Editing a minibinder against a bacterial EAL domain protein

The starting design is a 76-residue minibinder that lays two helices against its target, a bacterial EAL domain protein involved in cyclic-di-GMP regulation.

Target sequence: MIKGIEYTHAFQPIINIDAGKVVSYEVLLRGKHNEPPGFIFDQVPTESLMEFDQANRERAIKQASNLGLECSLNLNFTPGSILFEGGKYVEETIAVSQYHGIDAKQLVIEMTECEAINTASELSNVLNKLRRTGVTIALDDFGSGYAGLNLLVDVQPDLIKLDMYLLRNIDKNGPRQAIVRAIFDVCLDLGIDVLAEGVETEEEFDFLNKLGVSLYQGYLFAKPGFESFPPVSIQYLKR

Starting binder sequence: SNKTKEEQKEEDRKEIAKLQLLLRILDRFRSALEDYKEENPGNISDEDMEWIESVEEEVREGIEDARRQIREIRAR

Folding the sequences together gives this model.
Amino acid sequence: MIKGIEYTHAFQPIINIDAGKVVSYEVLLRGKHNEPPGFIFDQVPTESLMEFDQANRERAIKQASNLGLECSLNLNFTPGSILFEGGKYVEETIAVSQYHGIDAKQLVIEMTECEAINTASELSNVLNKLRRTGVTIALDDFGSGYAGLNLLVDVQPDLIKLDMYLLRNIDKNGPRQAIVRAIFDVCLDLGIDVLAEGVETEEEFDFLNKLGVSLYQGYLFAKPGFESFPPVSIQYLKR
Amino acid sequence: SNKTKEEQKEEDRKEIAKLQLLLRILDRFRSALEDYKEENPGNISDEDMEWIESVEEEVREGIEDARRQIREIRAR
Repeated sequence: MIKGIEYTHAFQPIINIDAGKVVSYEVLLRGKHNEPPGFIFDQVPTESLMEFDQANRERAIKQASNLGLECSLNLNFTPGSILFEGGKYVEETIAVSQYHGIDAKQLVIEMTECEAINTASELSNVLNKLRRTGVTIALDDFGSGYAGLNLLVDVQPDLIKLDMYLLRNIDKNGPRQAIVRAIFDVCLDLGIDVLAEGVETEEEFDFLNKLGVSLYQGYLFAKPGFESFPPVSIQYLKR
Repeated sequence: SNKTKEEQKEEDRKEIAKLQLLLRILDRFRSALEDYKEENPGNISDEDMEWIESVEEEVREGIEDARRQIREIRAR
């Protein structure tokens, strides 16, 4: 435990529009007064970052349990934390979750595209071992640069989260529509689920929904709830 | 080395399979951009064309790199 650093969490819903329900919450680190994650991480000595990040996740799991979590929970990991001692932190996260009544099958392990690029081959072996526990592996911020396409091959994720900069005003950007369609088709062929993150407008949603995307996260549906599971706009829960 | 010849051959096959999958993904992206240009002749802004050309260059470089790696593995 890192002494003297005060922090908490917000939770942002992920919606399956076809099912009309919230299927997961992403855990987001916050300062005590709703400060962004950088405010907290800047206070942590570099040599303590992995230990802090683990303590942070364990506290979030307890908070989610106390809030009555009944669906999945998305937890952010760095590749270094995943690789540490052959997946030890992930195994400890599963154990803490089970202690709080959250099954491994409810856990989604998120890592960003840019963080994973330099360690993709090393990650493959550890992630294959960890999949036997039932956790879901997700790549976050996918598609901000084409250089991450190797990650689909090396990581073989269960889920990708399309980067919000790729999706911003997607309804008006023909070249990006072509690329997003190609990504979706590849994922469909590979059995990889696709989540659209950072969706802010009905027009963005309409394009992605017509394409076949069923999983959504963004301001259009709900902002992160500080220390809470926020309500989602009712029109998306009753399709 | 720390590996038998049979273990190294198996790893090489897996690596080649991954590179071949990457080539299919890259080709899909190239085809998507080509199709978009064919469907919109004369109707692509200078800004959009510049973005398309940037992506096409990165895809071309990725294809060349993946093919080079396959050749190197097969030559071992």

All structures and outcomes here are a model's predictions, and none has been checked by measurement.

The binder's first helix runs along a largely nonpolar surface. Its K18, L21, L22, I25 and L26 cover a patch formed by target Y146, L149, N150, V153, V186 and L190. Further along, binder R28, F29, A32, L33 and Y36 follow the target helix that includes P175, I179, A182 and V186. From the second helix, binder D48, W51 and I52 gather around target P175. Each round edits the best design so far, called the parent, and is judged against it.

Round 1 changes R to V at position 28, where the binder's arginine lies against target V186 and forms a salt bridge with D189. What happens to binding? It likely goes up a great deal, and this variant becomes the parent. Valine keeps the V186 contact and gives up the salt bridge. Elsewhere, binder L26 reaches target L149, and binder E58 gains a hydrogen bond to the backbone of target Y146. A compact nonpolar side chain may let this version of the helix settle more closely.

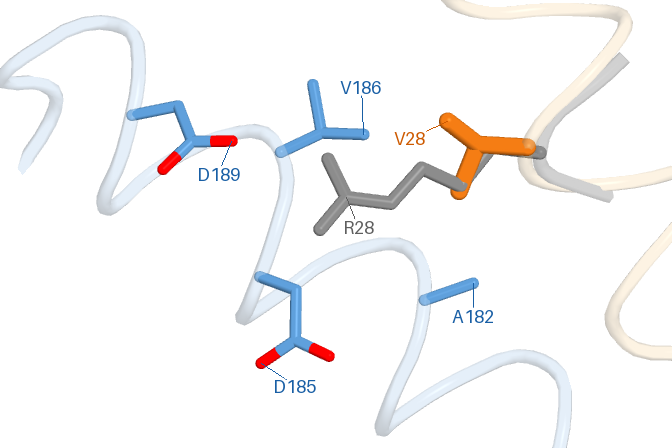
R to V at binder position 28 near target V186 and D189, with the old side chain in gray, the new one in orange and target residues in blue. Each close-up shows one of several predicted models, with close polar atoms joined by dashes; the text counts only contacts that most of the models share.

Round 2 changes V to K at position 28, replacing the valine that rests on target V186. Is this harmful or helpful? Very harmful, the model suggests, so valine stays. Lysine still touches V186 but forms no salt bridge. Binder E58 and D65 lose hydrogen bonds to target Y146, though E58 now leans on that residue, and binder L22 leaves target V153. In this setting, lysine may bring a charge to a nonpolar contact without a partner to offset it.

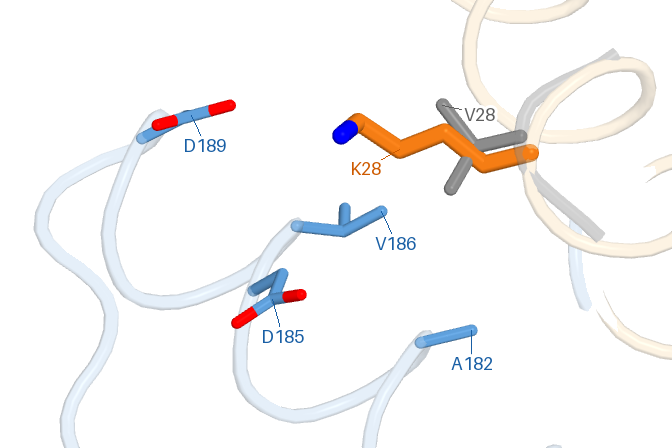
V to K at binder position 28, beside target A182, V186 and D189.

Round 3 changes D to H at position 48, where the second helix meets target P175. What is the predicted effect on binding? Positive, and the edit joins the parent. Histidine keeps P175 and adds target N173. Its ring probably covers this end of the site better than a small, charged carboxylate does.

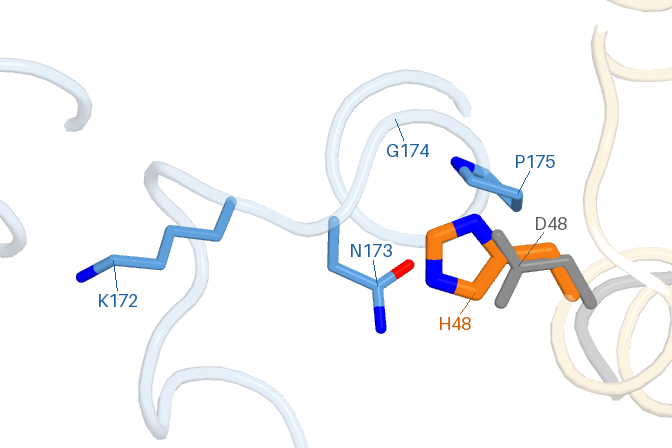
D to H at binder position 48, beside target N173 and P175.

Round 4 changes L to P at position 22, a first-helix leucine touching target L149, N150 and V153. How does binding respond? It likely goes down, and the parent is kept. Proline holds on to L149 and N150 but misses V153. It is shorter than leucine and cannot donate a backbone hydrogen bond, so it may both thin the contact and strain the helix.

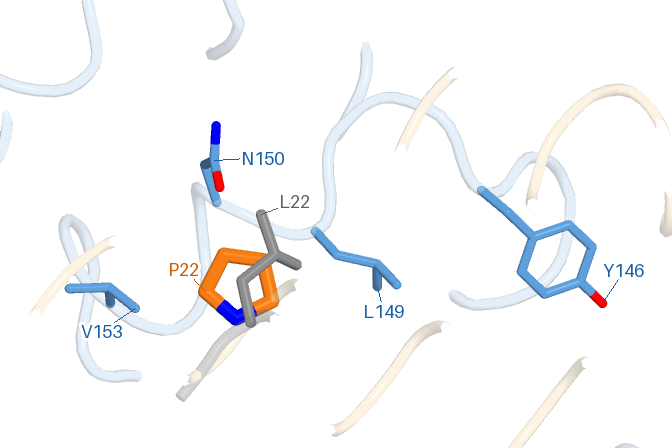
L to P at binder position 22, facing target L149, N150 and V153.

Round 5 changes L to G at position 33, where the binder's leucine sits on target I179. Does this hurt or help? It is predicted to hurt badly, so leucine remains. Glycine makes no lasting contact. Binder Y36 picks up target A178, but binder L22 and H48 lose target V153 and N173, respectively. Removing the side chain probably leaves a gap over I179, and glycine also tends to loosen helices.

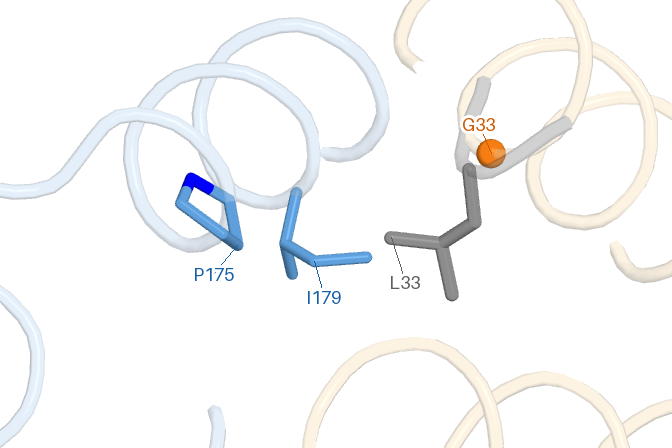
L to G at binder position 33, near target P175 and I179.

Round 6 makes three edits: V to F at position 28, A to W at position 32 and W to I at position 51. In the parent, V28 contacts target A182 and V186, A32 grazes A178 and A182, and W51 spans P175, R176 and I179. What is the expected effect? Negative, and strongly so; none is kept. The model cannot place this binder with confidence, leaving no contacts to interpret. Two added rings may crowd the target helix while position 51 loses coverage, but the edits cannot be judged separately.

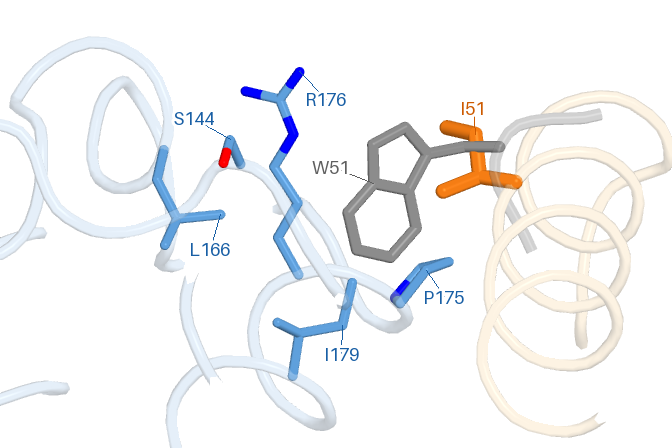
W to I at binder position 51, with target P175, R176 and I179.

Round 7 changes I to D at position 52, another second-helix contact with target P175. What happens to binding? It likely falls, and the parent stands. Aspartate does not stay in touch with the target. Binder R24 gains a salt bridge and a backbone hydrogen bond with target D189, and binder I25 reaches L190, but binder L22, F29 and L33 lose target L149, I183 and I179, respectively. A carboxylate is presumably a poor partner for the nonpolar proline ring.

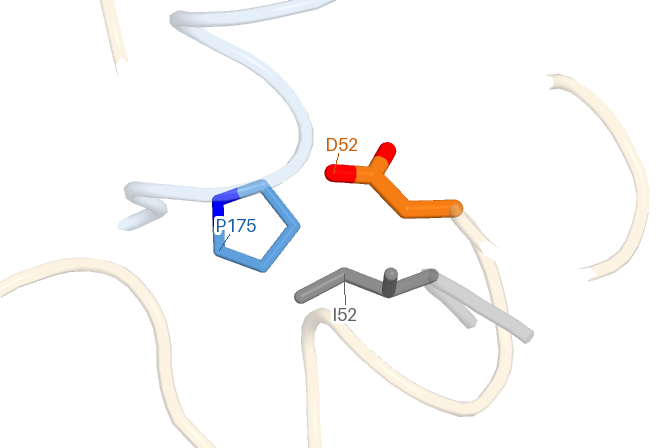
I to D at binder position 52, next to target P175.

Round 8 changes Y to R at position 36, where the binder's tyrosine covers target G174 and P175. Is that harmful or helpful? Very harmful, by prediction, so it is dropped. Arginine lies instead against target A178 and R181, bringing two positive charges close together. Binder R24 again pairs with target D189, while contacts with target L149, N173 and I183 are lost. Losing the ring over P175 probably matters, and repulsion may add to the cost.

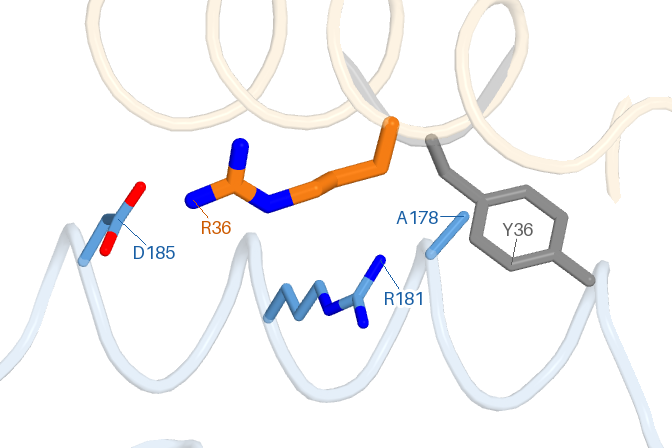
Y to R at binder position 36 near target A178, R181 and D185, with the old binder laid onto the new pose.

Round 9 changes W to H at position 51, whose tryptophan reaches target P175, R176 and I179. What is the computed effect? Negative, by a wide margin, and tryptophan stays. Histidine touches only P175. Binder L33 also loses target I179, and binder Y36 loses P175, although contacts appear around target D185, D189 and L190. The smaller, more polar ring seems unable to fill the space or support its neighbors.

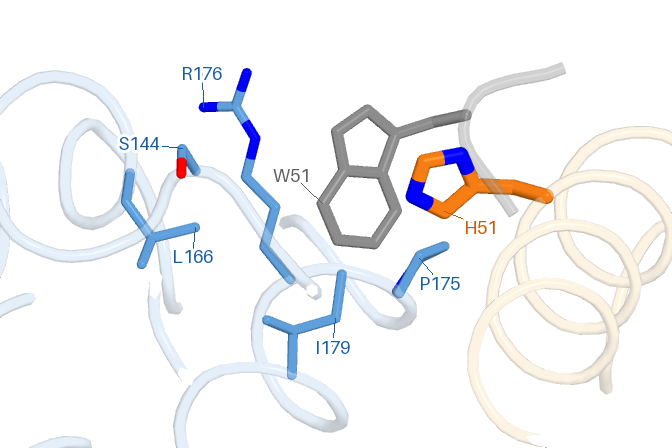
W to H at binder position 51, with target P175, R176 and I179.

Round 10 changes Y to L at position 36, again replacing the ring over target G174 and P175. Where does binding go? Likely far down, so the parent is unchanged. No reliable bound arrangement emerges, and contacts therefore cannot explain the result. Since uncharged leucine and charged arginine both fare poorly here, the tyrosine's flat shape and reach may be what the site needs.

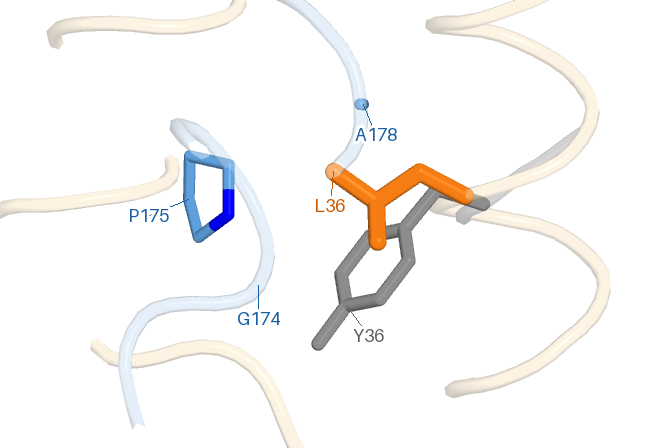
Y to L at binder position 36, near target G174, P175 and A178.

Round 11 changes L to A at position 22, F to Y at position 29 and D to V at position 65. In the parent, L22 touches target L149, N150 and V153, F29 sits among L149, I179, A182 and I183, and D65 has no consistent partner. Is the set harmful or helpful? Very harmful, the model indicates, and it is discarded. Binder A22 only brushes target V153, and V65 only brushes Y146. Binder Y29 keeps the old contacts and adds target S144, while binder E58 loses its hydrogen bond to Y146. Thinner packing at 22 or a poorly accommodated hydroxyl at 29 could contribute, but neither is isolated.

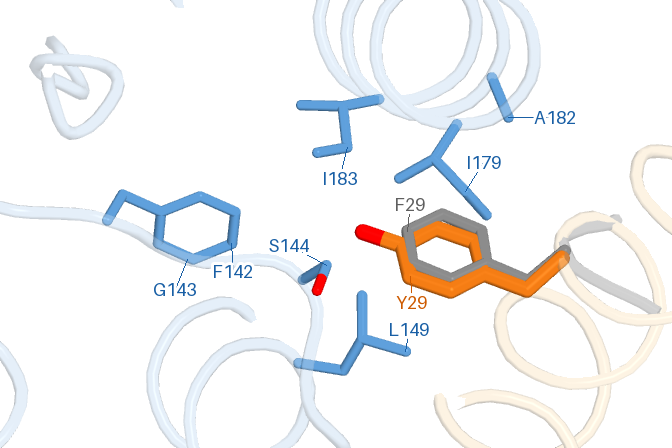
F to Y at binder position 29, among target S144, L149, I179, A182 and I183.

Round 12 changes K to R at position 18, I to M at position 25 and L to K at position 33. These first-helix residues rest on target V153, on L149 and V186, and on I179, respectively. What is the predicted effect? Negative, heavily so, and the parent carries on. The model finds no placement it trusts. A charge facing nonpolar I179 is a plausible cause, though the other two edits may share responsibility.

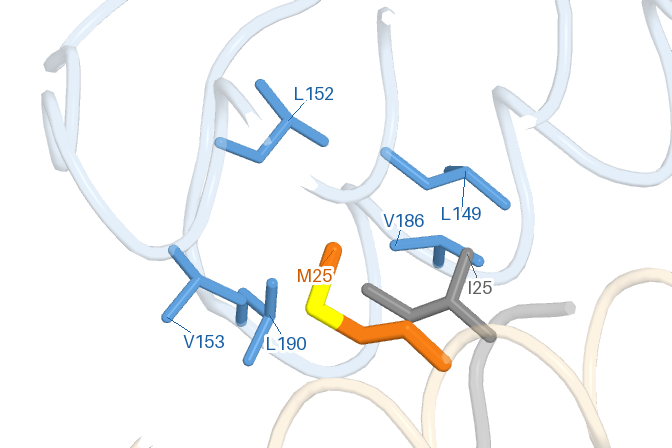
I to M at binder position 25, with target L149, V153, V186 and L190.

Round 13 changes E to Q at position 58, where the second helix makes a hydrogen bond to the backbone of target Y146. What happens to binding? It likely stays put, and the parent keeps glutamate. Glutamine also bonds to that backbone, which suggests that the contact needs a polar group of this length more than a negative charge.

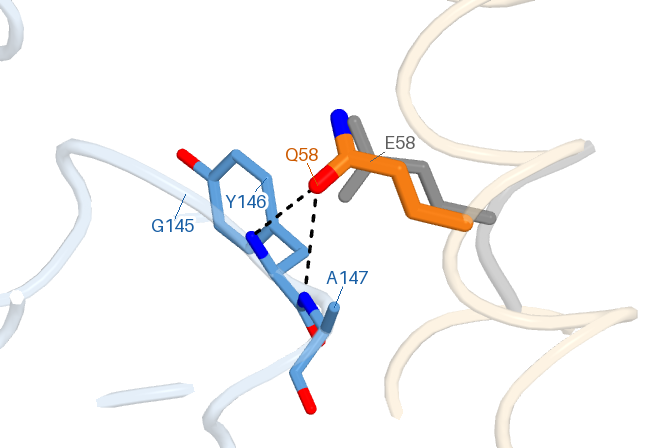
E to Q at binder position 58, beside target G145, Y146 and A147.

Round 14 changes R to I at position 24, L to V at position 33 and W to E at position 51. The parent's R24 has no regular target contact, while L33 touches target I179 and W51 covers P175, R176 and I179. Do these edits hurt or help? They are predicted to hurt greatly, and none is kept. Binder I24 remains unengaged, V33 hardly reaches target I179, and E51 is left with a salt bridge to target R176. Binder V55 gains I179, while binder L22 loses V153. The charge pair probably cannot replace the lost packing, though no single edit can be blamed.

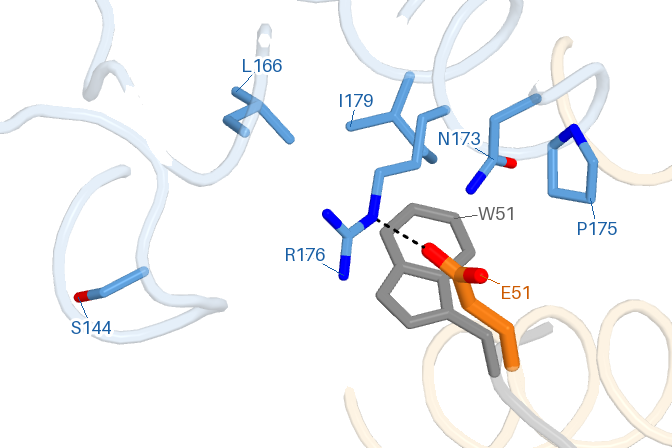
W to E at binder position 51, with target P175, R176 and I179.

Round 15 changes L to Y at position 26, V to K at position 28 and F to L at position 29. In the parent, L26 touches target Y146, V28 touches A182 and V186, and F29 touches L149, I179, A182 and I183. What is the expected effect on binding? Positive, and all three edits are carried forward. Binder Y26 forms a hydrogen bond to the backbone of target Y146 and lies against L149. Binder L29 keeps target I179 and A182, trading L149 and I183 for Y146. Binder K28 touches target V186 and, unlike in round 2, forms a salt bridge with D189. Repacking at 26 and 29 may let the lysine find its partner, but the credit belongs to the set.

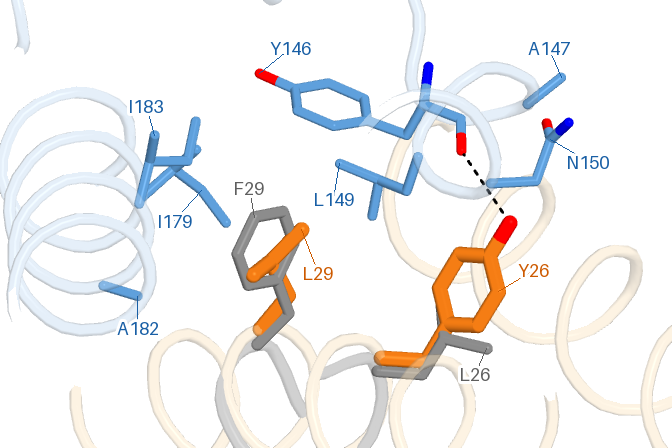
F to L at binder position 29 and L to Y at position 26, with target Y146, L149, I179 and A182.

The round 15 design is the best overall, with a confidently modelled interface and much better predicted binding than the start. It differs from the start by carrying Y26, K28, L29 and H48.

Final binder sequence: SNKTKEEQKEEDRKEIAKLQLLLRIYDKLRSALEDYKEENPGNISDEHMEWIESVEEEVREGIEDARRQIREIRAR

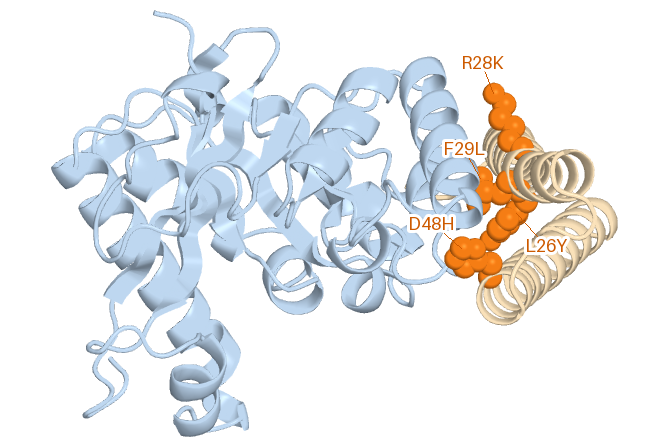
The whole final complex, with the target in pale blue, the binder in pale orange and the side chains that differ from the start as orange spheres.

For this target, the predictions favor broad nonpolar coverage with polar contacts along its edges. Around target P175 and I179, they favor aromatic rings at binder positions 36 and 51, full-sized nonpolar side chains at 33 and 52, and histidine over aspartate at 48. Over target L149, V153, V186 and L190, the best design retains L21, L22 and I25, although only position 22 is tested alone.

Binder position 28 depends on its surroundings: the predictions favor valine beside L26 and F29, yet the best design combines a salt-bridging lysine with Y26 and L29. At the backbone of target Y146, either glutamate or glutamine serves at binder position 58. The predictions argue against proline at 22, glycine at 33, smaller side chains at 36 or 51, charges facing the nonpolar surface, and a positive charge beside target R181. In these models, a new salt bridge does not by itself make up for lost packing.